Researcher: How can a nanobody grip a site where oily, aromatic side chains lie among acidic ones that prefer water? The target is an S1 motif domain-containing protein from Bacteroidota.

Target sequence: MKSYFKYKDENNTECFLELDEELYCERAIYKTKNNLTNTYLTIEHESFFLPEGNLKDSLEFMNYSSKEEFDILWKKSMIRFESNWNKLKMKYKIGEKIKTHILCFYPQGIISNFGEKFNAISNFKACEEKFGKEKMYPNNEMELIISDFDDINKIVQLKTN

Starting nanobody: QVQLVESGGGLVQPGGSLRLSCAASGSSVSKFTVGWYRQAPGEQRESVASMTPDGRTNYADSVKGRFTISRDNAKNTVALQMNSLKPEDTAVYYCHAEVELFPLELQYWGQGTQVTVSS

Modeller: It must cover the oily surface while leaving charges paired or solvated. All structures and binding effects here are computed from modelled interfaces, not measured. Numbering is sequential along each chain, not by antibody convention.

Researcher: In the binder's CDR3 loop, L104 touches target Y7, K8, D9, T13 and C15, and L106 touches target Y7. What do L104G and L106M do?

Modeller: Predicted binding is much weaker, and no reliable pose emerges. Glycine removes a well-connected side chain and loosens the backbone, a plausible cause, though the two replacements are not separated.

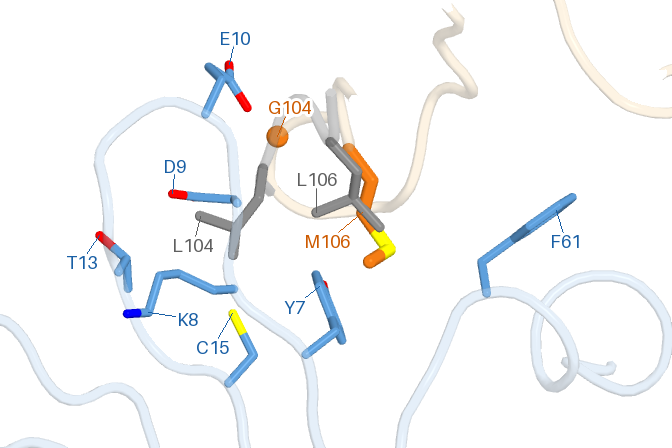
L104G and L106M near target Y7, T13 and C15, with old side chains gray, new ones orange and target residues blue. Only one of the repeated predictions is pictured each time, with dashes for its possible hydrogen bonds; the text counts only contacts that most of the models share.

Researcher: What if those leucines, both against target Y7, become L104T and L106E?

Modeller: The calculation strongly disfavors that variant and cannot place it confidently. Polar threonine and charged glutamate may be poor substitutes on a surface that leucine covered.

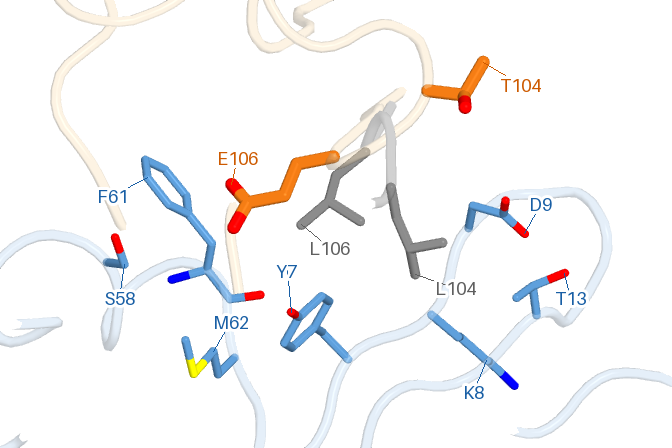
L104T and L106E, overlaid on the starting pose, near target Y7, D9 and F61.

Researcher: Binder P103 rests against target C15 and Y30. How does P103W fare?

Modeller: It is a far poorer predicted binder, without a dependable pose. Tryptophan may be too bulky for this spot.

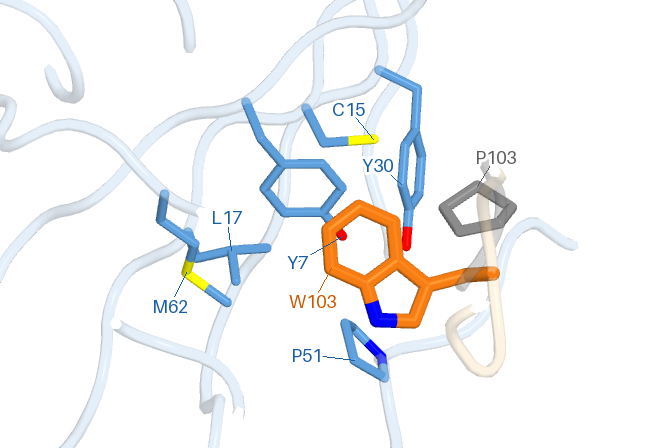
P103W, overlaid on the starting pose, near target C15 and Y30.

Researcher: Binder F32, in CDR1, meets target F61, and Q107, in CDR3, meets target E10. What about F32L with Q107N?

Modeller: Predicted binding is improved, so this becomes the parent, the design that later replacements build on. Both smaller residues keep their partners. Binder Q1 gains a hydrogen bond to target N63 and binder S27 reaches target F61, while binder K31 loses packing against target E60 and F61. CDR1 may settle more comfortably, but neither replacement can be credited alone.

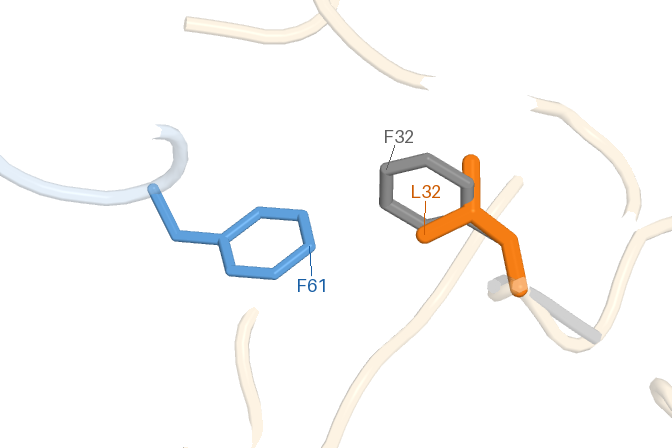
F32L beside target F61.

Researcher: In CDR1, S28 grazes target E60 and K31 forms a salt bridge with it; in CDR3, L101 contacts target Y7 and M62. What follows from S28N, K31G and L101I?

Modeller: They are predicted to diminish binding greatly, leaving the pose uncertain. Losing the charge pair could matter, as could isoleucine's branching near the backbone.

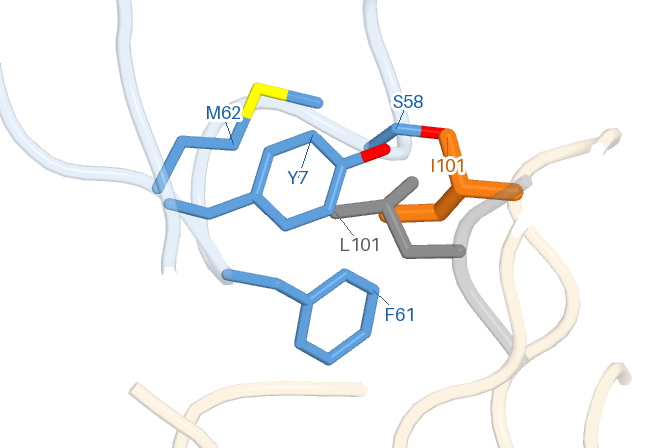
L101I near target Y7, F61 and M62.

Researcher: Consider R56G, F102W and P103M. R56, in CDR2, has no stable target contact. Binder F102 touches target L50 and P51 and makes a backbone hydrogen bond to target Y7; binder P103 meets target C15 and Y30.

Modeller: This variant is favored by the calculation and becomes the parent. W102 keeps the backbone bond, contacts target C15, L17, A28, T39 and P51, and hydrogen-bonds to the backbone of target F49. M103 lies against target Y30 and F48, while G56 stays unengaged. Binder L101 trades target M62 for F61, binder L104 adds target E14, and binder N107 and W109 release target E10. Tryptophan's broad ring and NH donor plausibly suit this surface, though its share is not isolated.

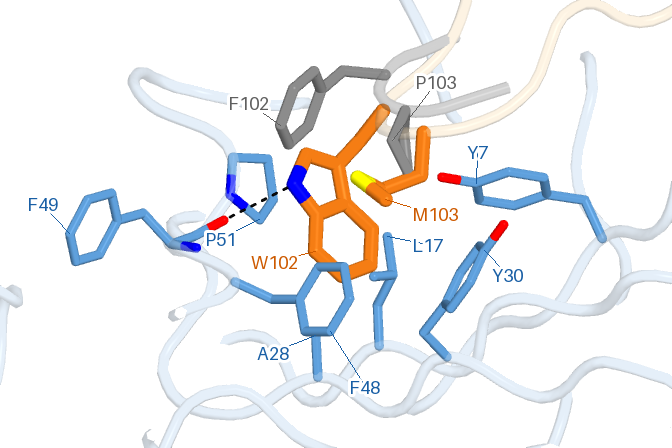
F102W and P103M among target L17, A28, Y30, F48 and F49.

Researcher: Binder K31 pairs with target E60, W102 holds that broad patch, and CDR3's E105 skims target D9 and E10. What of K31R, W102L and E105R?

Modeller: Predicted binding is sharply reduced, with no trustworthy pose. Leucine lacks tryptophan's reach and side-chain donor, a likely cost, but either arginine could contribute.

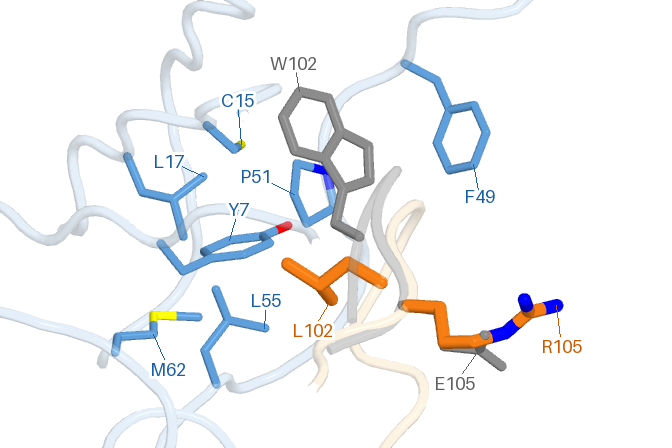
W102L and E105R with target Y7, L17, F49 and P51.

Researcher: Binder L104 sits among target Y7, K8, D9, T13, E14 and C15. And L104Y alone?

Modeller: It is strongly disfavored by the calculation, and its placement is unresolved. This niche probably fits leucine more readily than a long, rigid ring.

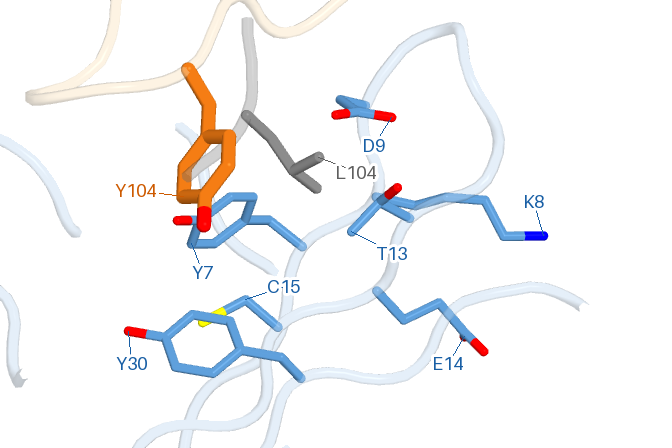
L104Y near target Y7, D9, T13 and C15.

Researcher: Binder W102 bonds to target Y7 and F49, while binder Y108, in CDR3, only brushes target F61. How do W102Q and Y108W compare with the parent?

Modeller: They make a much poorer predicted binder with no settled pose. Glutamine can donate a hydrogen bond, but presumably cannot replace the large nonpolar face.

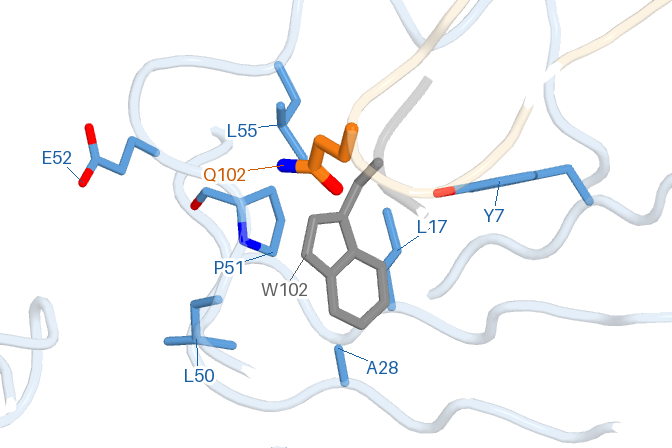
W102Q, overlaid on the parent's pose, near target L17, A28 and P51.

Researcher: Starting from those same contacts, what about W102Y and Y108F?

Modeller: Predicted binding is again far weaker, and the geometry is unreliable. An aromatic ring alone may not suffice at 102, although position 108 changes too.

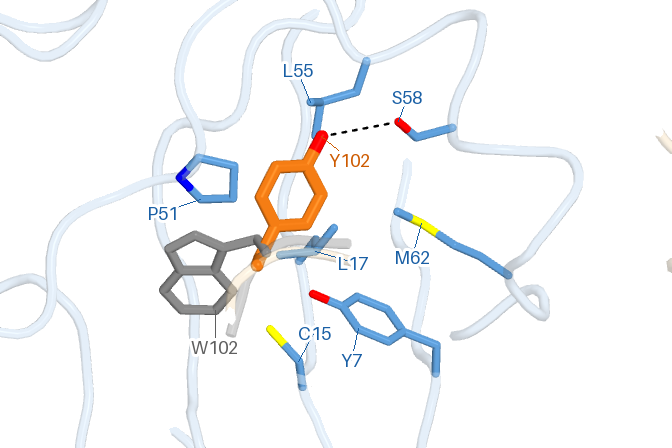
W102Y near target Y7, C15, L17 and P51.

Researcher: Binder L101 touches target Y7 and F61, and binder M103 touches target Y30 and F48. What happens with L101W and M103V?

Modeller: The pair is predicted to diminish binding severely, and no clear pose results. Tryptophan might crowd the target's rings, and valine might fall short of methionine's partners.

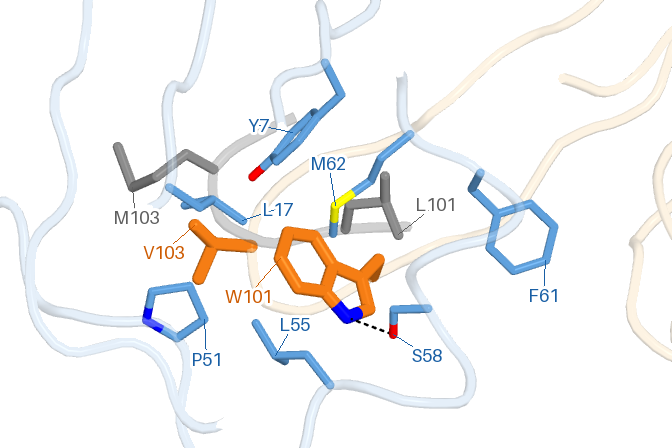
L101W and M103V with target Y7, P51 and F61.

Researcher: Take K31R, L104K and E105H. Binder K31 pairs with target E60, L104 occupies the niche by target Y7 and C15, and E105 grazes target D9 and E10.

Modeller: Predicted binding is greatly reduced, without a credible pose. Despite the acids nearby, lysine at 104 may pay too much to bury its charge; the other replacements could also be involved.

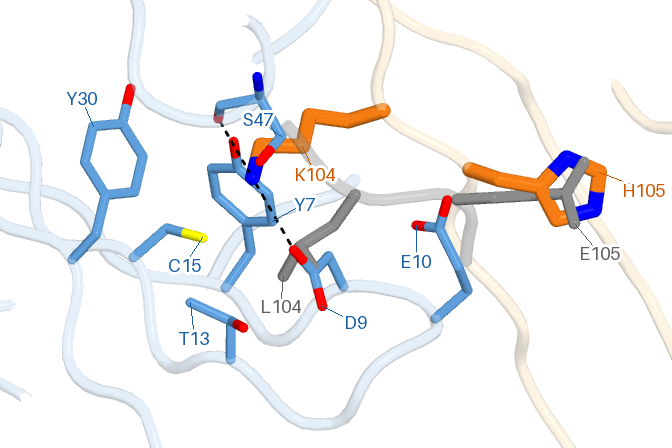
L104K and E105H near target Y7, D9 and E10.

Researcher: And E105T alone, replacing that glutamate at the fringe of target D9 and E10?

Modeller: It is predicted to boost binding and joins the parent. T105 only brushes target D9, so added contact does not explain the gain. Removing a negative charge beside two acids may ease repulsion.

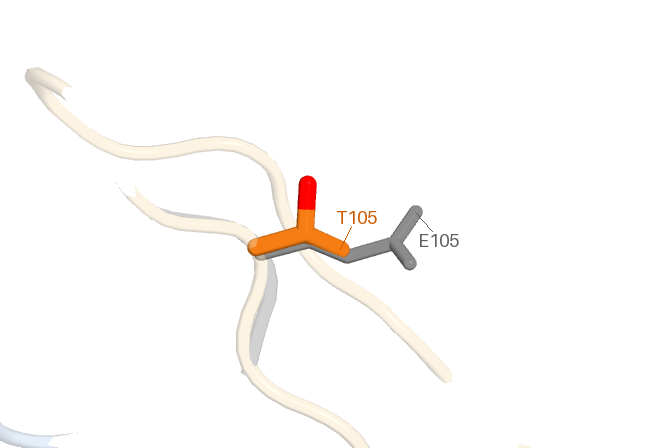
E105T, with no target residue close enough to draw.

Researcher: Binder L101 still lies against target Y7 and F61. What does L101M do?

Modeller: Predicted binding is essentially unchanged, so the parent keeps leucine. Methionine retains both partners and adds target M62; the cost of ordering a more flexible chain may offset that contact.

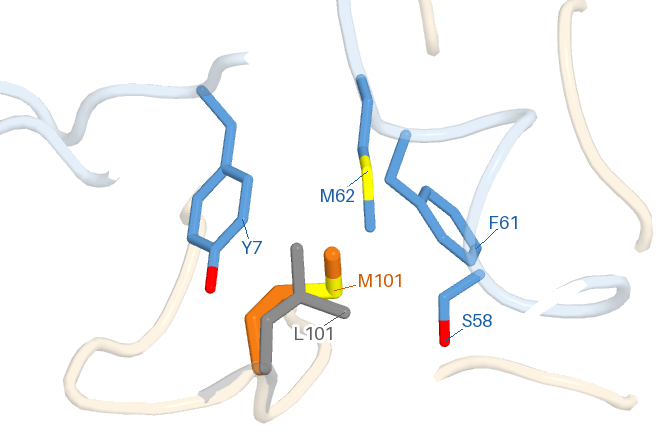
L101M near target Y7, F61 and M62.

Researcher: In CDR3, V99 touches target F61, W102 spans the target patch including L17, I29 and F48, and M103 meets target Y30 and F48. What about V99P, W102F and M103L?

Modeller: The calculation heavily disfavors this variant and finds no convincing pose. Proline may distort the loop, and phenylalanine gives up the ring NH, but their effects cannot be separated from leucine's.

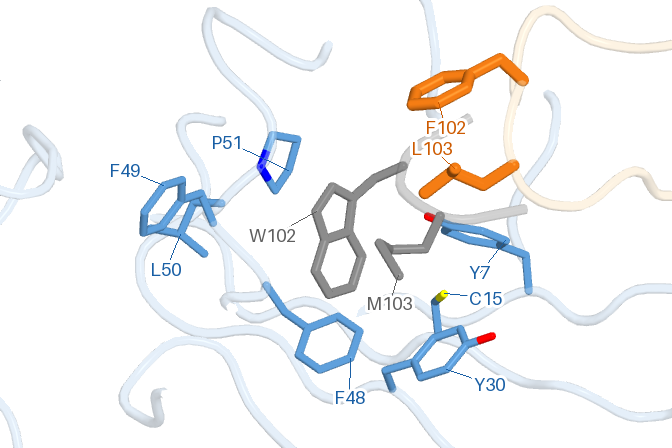
W102F and M103L, overlaid on the parent's pose, near target Y30, F48 and F49.

Researcher: Which design comes out best overall?

Modeller: The one carrying F32L, R56G, F102W, P103M, E105T and Q107N. It is a far better predicted binder than the start, with a moderately confident interface.

Its sequence: QVQLVESGGGLVQPGGSLRLSCAASGSSVSKLTVGWYRQAPGEQRESVASMTPDGGTNYADSVKGRFTISRDNAKNTVALQMNSLKPEDTAVYYCHAEVELWMLTLNYWGQGTQVTVSS

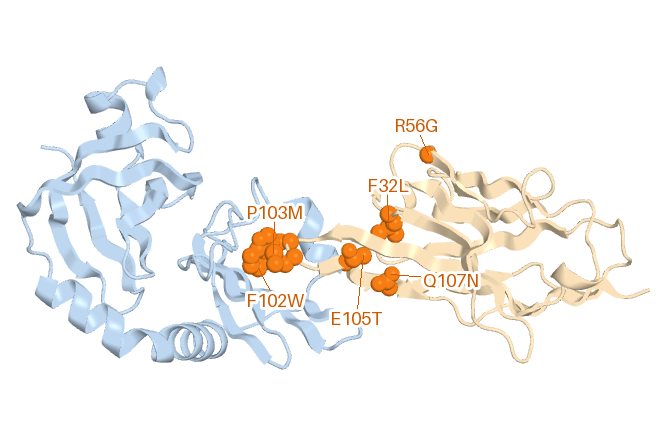
The final complex, with the target pale blue, the binder pale orange and side chains that differ from the start as orange spheres.

Researcher: So what does this target want from a binder?

Modeller: The predictions favor a hydrophobic CDR3 of particular shape. Binder W102 offers a broad ring and hydrogen bonds to target Y7 and F49, flexible M103 reaches target Y30 and F48, and L104 fits beside target Y7 and C15. Aliphatic binder residues L32, V99, L101 and L106 gather around target F61, with methionine tolerated at 101. At the polar edge, binder S27 and K31 engage target E60, and neutral threonine is preferred to glutamate at binder position 105.

The clearest things to avoid in the binder are tryptophan at 103 and tyrosine at 104, each disfavored alone. Variants that shrink W102, or put glycine, threonine or lysine at 104, are also predicted to bind much more weakly, though that evidence comes from combined replacements.